# Nanobody mutations at the interface with XdhC

The target is the xanthine dehydrogenase accessory protein XdhC from Fusobacterium, possibly just one domain of it.

Target sequence: MEDKILNEISKRTSQGKKAALVMITEAIGSTPRKSGAMMGVFEEDIIGTIGGGSIEYKVIQTARELMKSGESQEFSYNLTTDDELRMNCGGSMKGFIKIFSPSPKLLICGAGHIGQKLFNIGKNLEFDIKIIDDREELKIDVPELTLGNFDEILTNEEITENTYIVVATRGHVLDEKVLDLVKNRGAKYIGIIGSKRKITNLKENLEKNSKIRDNIYAPIGLKISNGTPEEIAIEILAEILQVKNGGELVHRSLF

Starting nanobody, numbered sequentially along the chain: DVQLVESGGGLVQAGGSLRLSCAASGFTFSDSTIYWGRQAPGKGREWVSGINGDSTRSAYASSVKGRFTISRDNAKNTLYLQMNNLKPEDTALYYCVKEELVYDKEDNYWYDYDYWGQGTQVTVSS

Co-folded model of the target and the binder:
């Protein structure tokens, strides 16, 4: 049972879902619950049990609230003094609620000069980051490279509302192909590198053939620098963080 | 203007050899990473082999390792591909490709772009 609980939590988080593990750490007195009892809690279901009844119900509700904030927490109930619980059994129960949140995924499609700058800076952020290119020579400079055909890799890639995609390949045709492979699969963010002229043409073509989604950022990045390759990478990541966290594009300064 | 002119293709029997050349102009060749790509009939473009500016690093697609050798002559601004033990599957249009980091003055913006030559046809008969 415990292996099934842990496997289900891992499965849900790999699918971009939050989960909670509940464990009883101490049970004293006449409680029917044992130390080490485990339960997995998800948005709409659970796996396992910590003993049932009103305590389990309350802990499930608490776990689901904590899933919203991402903060893990201890809990404690005294069965003799808590009016919301059954008071006929003596004892106390303590446990821990551990929240599991998936890392956001960052897919960098293209490992040219800009893609490499983006990867080198972005890997220091809390993303599950992947950089993709079909040129084997680039593994010397980017050992982490996911080497292969974009069509094969992106078709098989899990894309969710926790996925951020940068299209930074080596020309208009390949960029459009990559965009077609990812554009309607639920990503939170799709950014496209290119000149204003290139992006204007791309936008016109998309409007003829499909509806434009509000998750496309083209040209990619905040316009805040004079545009060195490193500064462009910072502008891209700043835009991604603003989209991810819902932040404001303002100064923190009080003056 | 960047120019890449491939030559040396032709018809050859399986097991034979060819040497492709790419004459380059319009840029500082010795500072550039250059590679060979190919496109077989009915298939997408495939990276074949690349070499950096000073020839200290080279790499090959697994399908051609041990059979193909990339080299460059910076004094002549020329890239080469020696192809040995050719197979029918090597039949393709072969391209010389220059990696380029392009600056767009209008948008104050950098992006990656590959410049492709016109290609030279290699046909390997069984």
């Amino acid at each position: 049972m415990e292996d099934k609980i842990l496997n289900e939590i891992s499965k849900r988080t790999s699918q971009g879902k939050k989960a909670a593990l509940v464990m009883i750490t101490e049970a004293i007195g006449s409680t029917p619950r044992k130390s080490g009892a485990m339960m997995g809690v998800f948005e709409e279901d659970i796996i396992g049990t910590i003993g049932g009844g009103s305590i389990e119900y309350k802990v499930i509700q608490t776990a689901r609230e904590l899933m919203k904030s991402g903060e893990s927490q201890e809990f404690s109930y005294n069965l003799t003094t808590d009016d919301e619980l059954r008071m006929n059994c003596g004892g106390s129960m303590k446990g821990f609620i551990k929240i599991f949140s998936p890392s956001p995924k960052l897919l960098i499609c293209g490992a040219g000069h800009i893609g490499q700058k983006l990867f080198n800076i972005g890997k220091n952020l809390e993303f599950d980051i992947k950089i993709i290119d079909d040129r084997e020579e680039l593994k010397i400079d980017v050992p982490e490279l996911t080497l292969g055909n974009f069509d094969e890799i992106l078709t098989n890639e899990e894309i969710t509302e926790n996925t951020y995609i940068v299209v930074a390949t080596r020309g208009h045709v390949l960029d459009e192909k990559v965009l077609d492979l990812v554009k309607n699969r639920g990503a939170k963010y799709i950014g496209i590198i290119g000149s204003k002229r290139k992006i204007t043409n791309l936008k016109e073509n998309l409007e003829k053939n499909s509806k434009i989604r509000d998750n496309i950022y083209a040209p990619i990045g905040l316009k805040i620098s004079n545009g060195t390759p490193e500064e462009i990478a910072i502008e891209i990541l700043a835009e991604i963080l603003q989209v991810k966290n819902g932040g404001e594009l303002v100064h923190r300064s009080l003056f | 203007d960047v120019q890449l002119v491939e030559s040396g293709g032709g018809l050859v029997q399986a097991g034979g050899s060819l040497r492709l050349s790419c004459a380059a102009s319009g840029f500082t060749f010795s500072d550039s990473t250059i590679y060979w790509g190919r496109q077989a009939p009915g298939k997408g473009r495939e990276w074949v082999s690349g070499i950096n500016g000073d020839s200290t690093r080279s790499a090959y697609a697994s399908s051609v390792k041990g059979r193909f050798t990339i080299s460059r002559d910076n004094a002549k601004n020329t890239l080469y591909l020696q192809m040995n033990n050719l197979k029918p599957e090597d039949t393709a249009l072969y391209y010389c490709v220059k990696e380029e980091l392009v600056y767009d003055k209008e948008d104050n913006y950098w992006y990656d772009y590959d410049y492709w030559g016109q290609g030279t046809q290699v046909t390997v008969s069984s």

All structures and binding effects here are computed, and none has been measured.

## CDR3 around the target's His113

With R57N/D104N/D112Y in place, the binder is predicted to bind worse than the starting design. Originally, its Asp112 hydrogen-bonds to the target's His113 and to the backbone of His113 and Ile114, an arrangement that suits a small carboxylate. In CDR2, Arg57 forms a salt bridge with the target's Asp141, while Asp104 in CDR3 only grazes Ser195. The mutant cannot be placed reliably, so its contacts are unknown, but it gives up two charged groups that had partners.

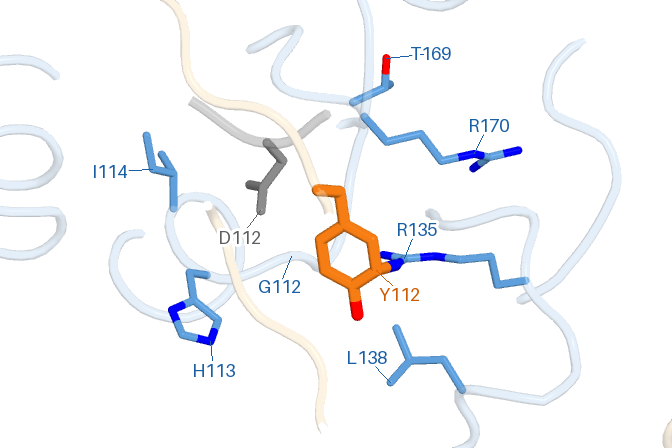
D112Y beside the target's Gly112, His113 and Ile114, with the old side chain gray, the new one orange and target residues blue. The close-ups each come from a single predicted structure, whose polar contacts are dashed; a bond that most other predictions lack is treated as absent in the text.

A59L/D112L/Y113F is probably a weaker binder too, and also lacks a dependable pose. In the starting design, the binder's Ala59 rests against the target's Glu137 and its Tyr113 against Gly171. Leucine at 112 is close to aspartate in size but cannot accept hydrogen bonds, a possible cause that the other two mutations obscure.

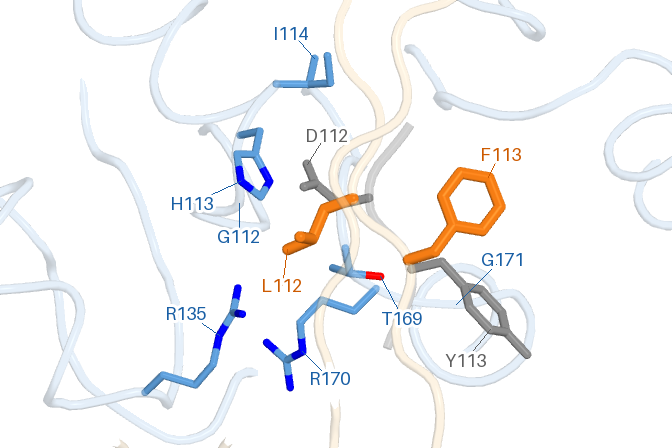
D112L and Y113F near the target's His113, Ile114 and Gly171, with the mutant laid onto the earlier pose.

Under T33A/L101P/D112F, predicted affinity moves downward. The binder's Thr33 only brushes the target's Glu137, but Leu101 lies against His113 and Ile114. Proline could distort CDR3, and phenylalanine again removes the carboxylate at 112. With no trustworthy pose, neither explanation can be checked.

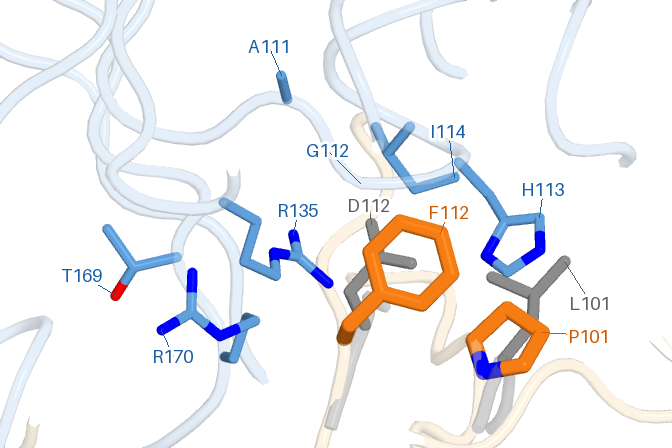
D112F and L101P near the target's Gly112, His113 and Ile114, with the mutant laid onto the earlier pose.

## CDR2 and the middle of CDR3

Once G50S/D107N is introduced, the binder is expected to hold the target more loosely. Its Gly50 sits at the edge of contact with the target's Glu137, and Asp107 lies against Lys196, hydrogen-bonding to that residue's backbone. Serine may crowd CDR2, or asparagine may weaken the attraction to a basic loop, but the placement is too uncertain to tell.

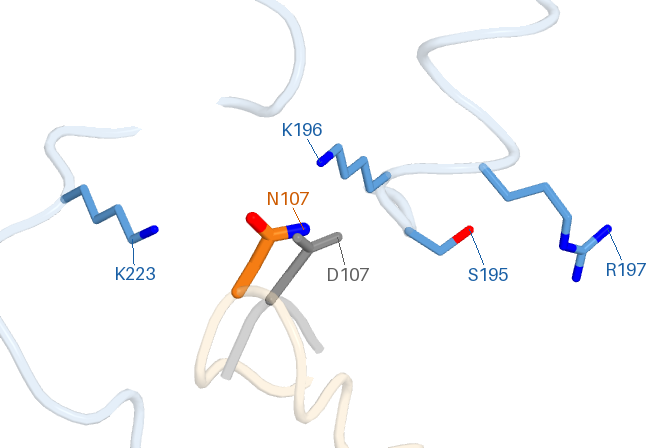
D107N beside the target's Ser195, Lys196 and Arg197.

With G50R/W110F, the model again suggests poorer binding and finds no convincing pose. The binder's Trp110 hydrogen-bonds to the target's Gly227 backbone and covers Thr228, Pro229 and Ile232. Phenylalanine offers less surface and no ring NH, while arginine adds considerable bulk at 50. Either could be responsible.

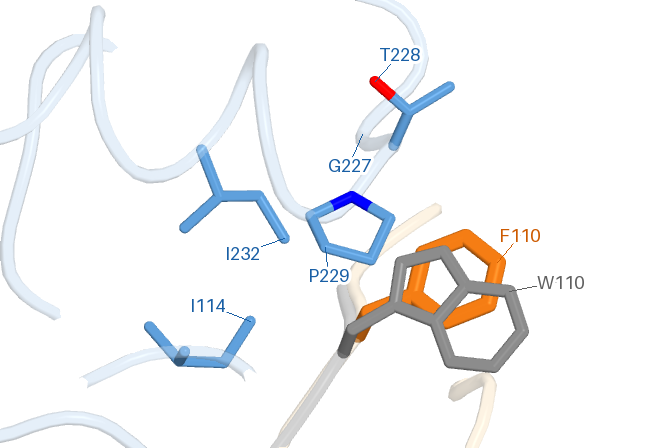
W110F beside the target's Gly227, Thr228, Pro229 and Ile232.

## The start of CDR3 and neighbouring loops

L101G is probably a neutral change, so the starting design remains the current lead. Glycine gives up leucine's contacts with the target's His113 and Ile114, and the binder's Asp107 and Trp110 lose their hydrogen bonds to the target backbone. In exchange, Trp110 trades Ile232 for Ile114, Tyr109 reaches Pro219, and Tyr103 bonds to the backbone of Asn226. The loop seems able to compensate for the missing leucine.

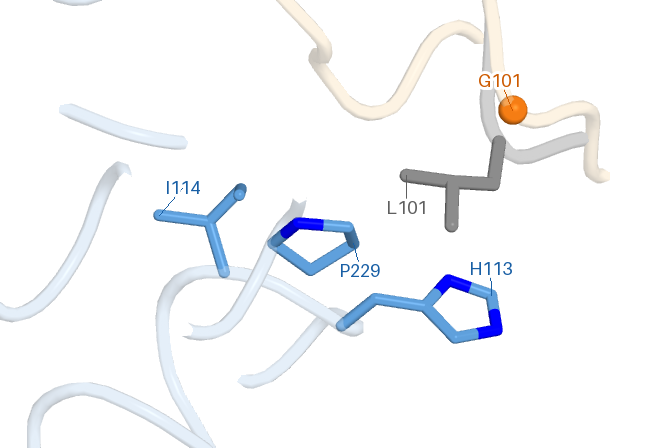
L101G beside the target's His113, Ile114 and Pro229.

Under E100Q, computed affinity moves upward, and this mutant becomes the current lead. The binder's Glu100 has no lasting target contact, and glutamine only skims His113. The gains appear elsewhere: the binder's Tyr35 hydrogen-bonds to the target's Arg170, and Asp114 forms a salt bridge with Arg135. Removing an unpaired charge may help the loop settle, an indirect effect.

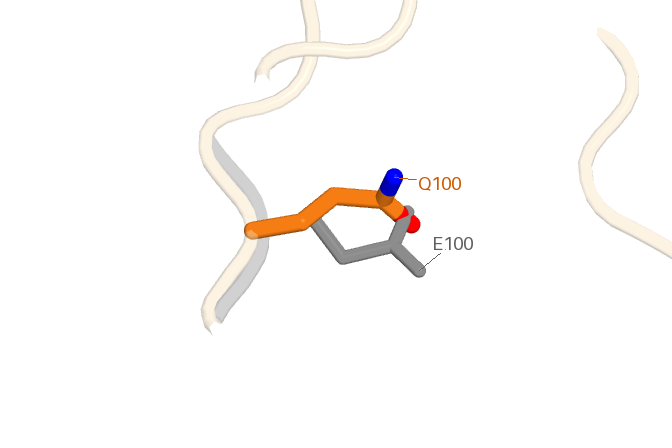
E100Q, with no target residue close enough to be drawn.

Once I51F/E99K/N108P is added, the binder is predicted to bind more tightly, and all three mutations carry forward. The pose shifts. The binder's Glu99 had paired with the target's Arg135 but sat near the like-charged Glu137, whereas Lys99 lies against Leu138. Position 51 moves its faint contact from Glu137 to Ile140, and Pro108 grazes Ser195 where asparagine had met Asn226.

Elsewhere, the binder's Thr33 gains a hydrogen bond to Asp141 and Tyr35 leaves Arg170 for Glu137, while Trp47 loses Arg135 and Arg57 stops resting on Ile140. Lysine may suit this acidic stretch of the target, and proline may stiffen CDR3, but neither is tested alone.

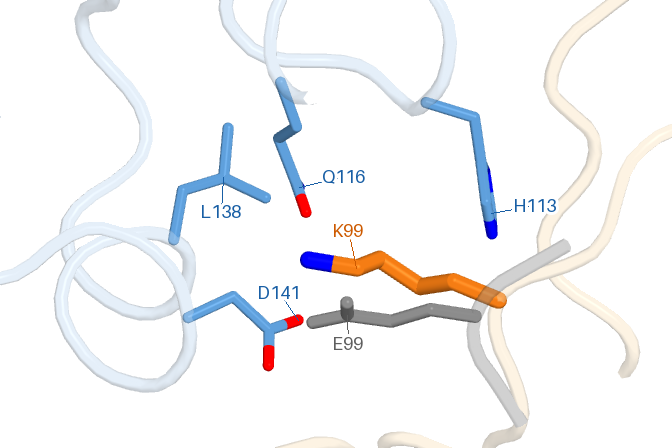
E99K near the target's His113, Leu138 and Asp141, with the old binder laid onto the new pose.

With D31E/F51I in place, predicted binding is far better, making this the current lead. Position 31 in CDR1 has no persistent target contact with either side chain, and the restored Ile51 touches the target's Ile140 as lightly as phenylalanine did. The binder's Tyr35 gains contact with Ile140 as Asn52 loses it. These small differences do not explain so large a gain.

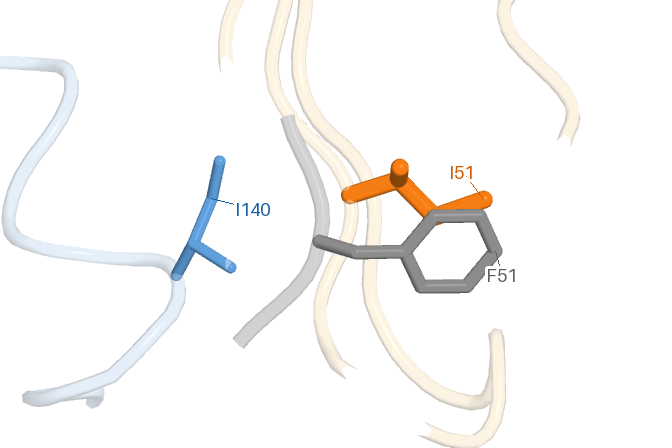
F51I beside the target's Ile140.

## Contacts around the target's Glu137 and Ile140

K99L/D107Y is probably a worse binder than the current lead. In that lead, Lys99 forms a salt bridge with the target's Glu137, despite the nearby Arg135, and Asp107 pairs with Arg197 and hydrogen-bonds to Ser195. Leu99 instead meets Gly112 and His113, and Tyr107 lies against Lys196. The binder's Trp110 picks up Ile232, but Asp112 loses a hydrogen bond to His113. The nonpolar gains apparently fail to repay the polar losses.

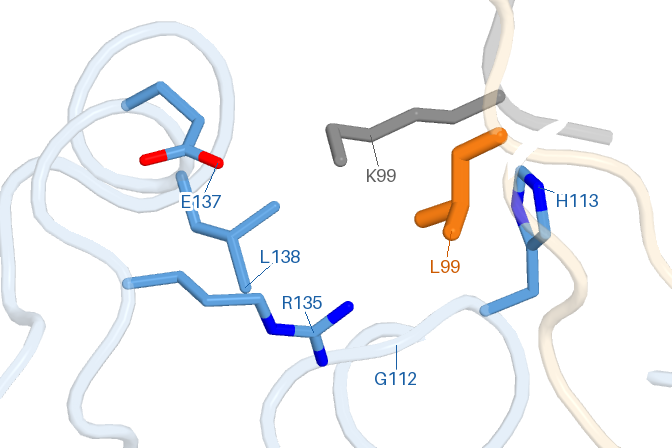
K99L near the target's Gly112, His113, Glu137 and Leu138.

Under R57K/A59T/D112Y, predicted affinity falls sharply, and no reliable pose emerges. In the current lead, Arg57 hydrogen-bonds to the target's Ile140 backbone and touches Pro143, Ala59 sits against Ile140, and Asp112 still bonds to His113. The CDR2 substitutions look milder than tyrosine at 112, which makes the latter a reasonable but unproven suspect.

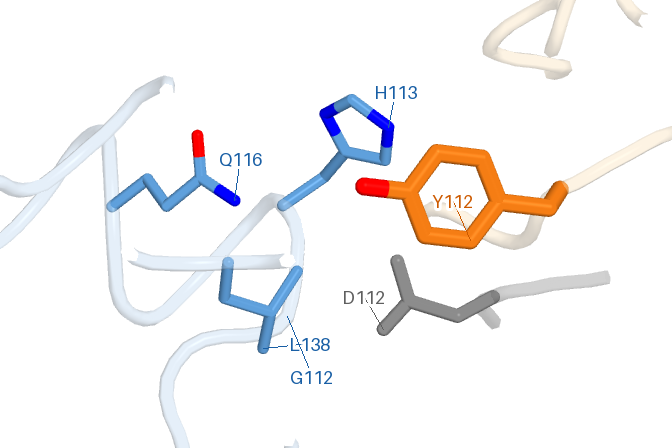
D112Y beside the target's Gly112, His113, Gln116 and Leu138.

Once G50L/A59E/L101I is introduced, the binder is expected to bind far more loosely. Leu50 presses against the target's Glu137 and Ile140, and Ile101 adds Ile114 to leucine's contacts with His113 and Pro229. However, Glu59 loses alanine's contact with Ile140, the binder's Tyr35 loses Ile140 too, and the Lys99 salt bridge to Glu137 disappears. Extra bulk and negative charge beside this acidic helix may displace more useful interactions.

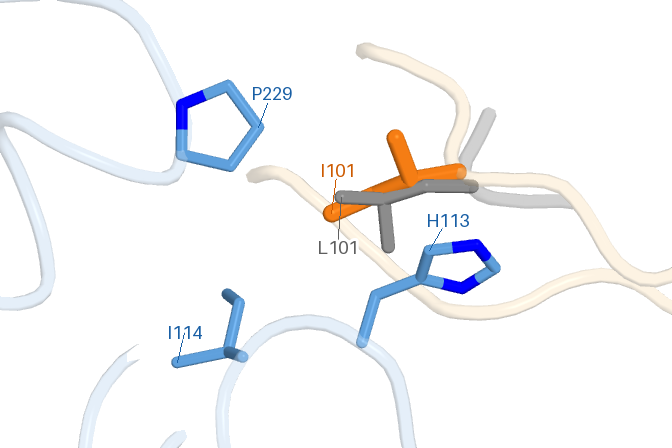
L101I beside the target's His113, Ile114 and Pro229.

## CDR3 along the target's Ile193 to Arg197

With Y109S/D112S, the binder is predicted to bind worse. Its Tyr109 spans the target's Ile193, Gly194 and Ser195, but serine keeps only Ser195. Ser112 holds none of aspartate's contacts with Gly112 and His113. Asp107 gains packing against Ser195 and Trp110 against Ile232, evidently too little to offset the two smaller side chains.

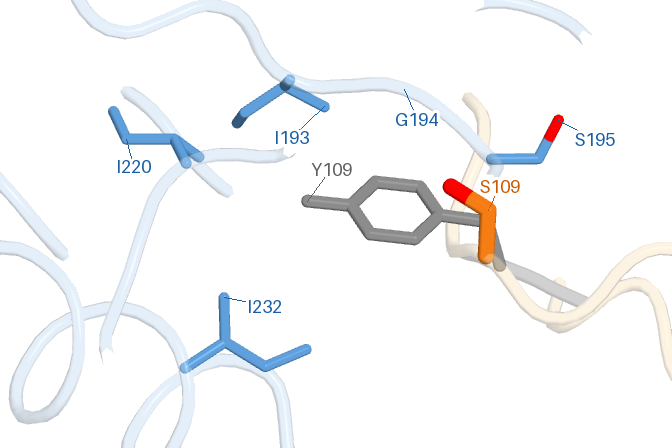
Y109S near the target's Ile193, Gly194 and Ser195.

E106W/D107F/Y109W is probably a neutral change and is not carried forward. Trp106 loses the backbone hydrogen bond that Glu106 makes with the target's Arg197. Phe107 still lies against Arg197, but without the salt bridge or the bond to Ser195. Trp109 keeps tyrosine's contacts and adds Ile232, so broader aromatic packing may balance the polar losses.

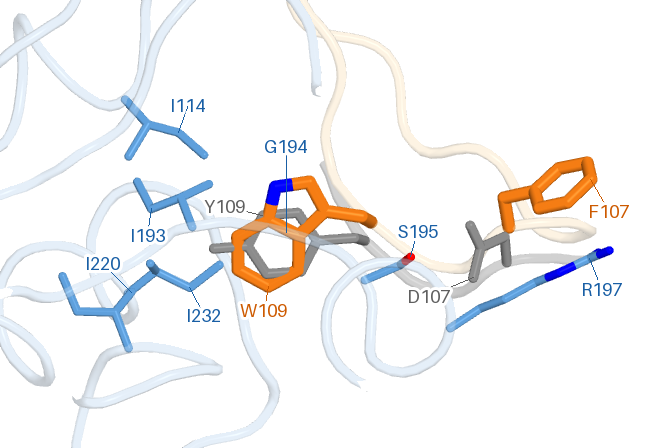
Y109W and D107F near the target's Ile193, Ser195, Arg197 and Ile232.

## What this target wants from a binder

The best design overall carries D31E/E99K/E100Q/N108P. It has a confidently modelled interface and is predicted to bind far better than the starting nanobody.

Final sequence: DVQLVESGGGLVQAGGSLRLSCAASGFTFSESTIYWGRQAPGKGREWVSGINGDSTRSAYASSVKGRFTISRDNAKNTLYLQMNNLKPEDTALYYCVKKQLVYDKEDPYWYDYDYWGQGTQVTVSS

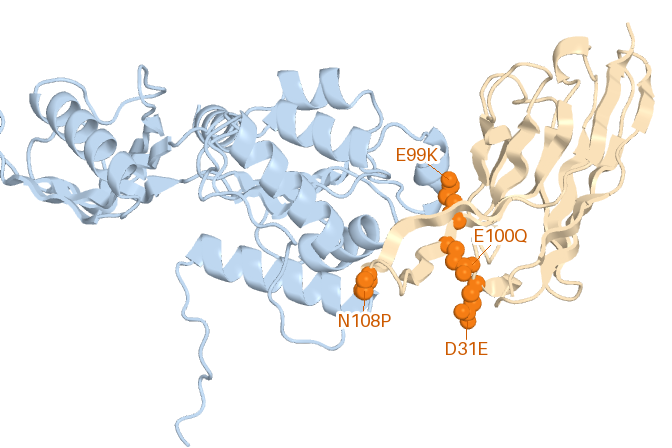
The final complex, with the target pale blue, the binder pale orange and side chains that differ from the start as orange spheres.

The predictions favor keeping the binder's Asp112 as a hydrogen-bond acceptor at the target's His113. Every mutant replacing it fares worse, although each carries other mutations. They also favor a large aromatic at 109 over Ile193 to Ser195, and Trp110 against Gly227 and Pro229. Asp107 pairs well with Arg197 but appears replaceable in some combinations, and Leu101 can be removed with little predicted effect.

Along the target's acidic helix, the favored arrangement is Lys99 opposite Glu137, Thr33 bonding to Asp141, Arg57 bonding to the Ile140 backbone, and aromatic packing from Tyr35 and Trp47. Neutral glutamine is preferred to glutamate at 100, the only improvement traced to a single mutation. Avoid enlarging Gly50 or Ala59, which happens only in mutants predicted to be weaker, and be wary of adding nonpolar contacts at the expense of the polar ones at 99 and 112.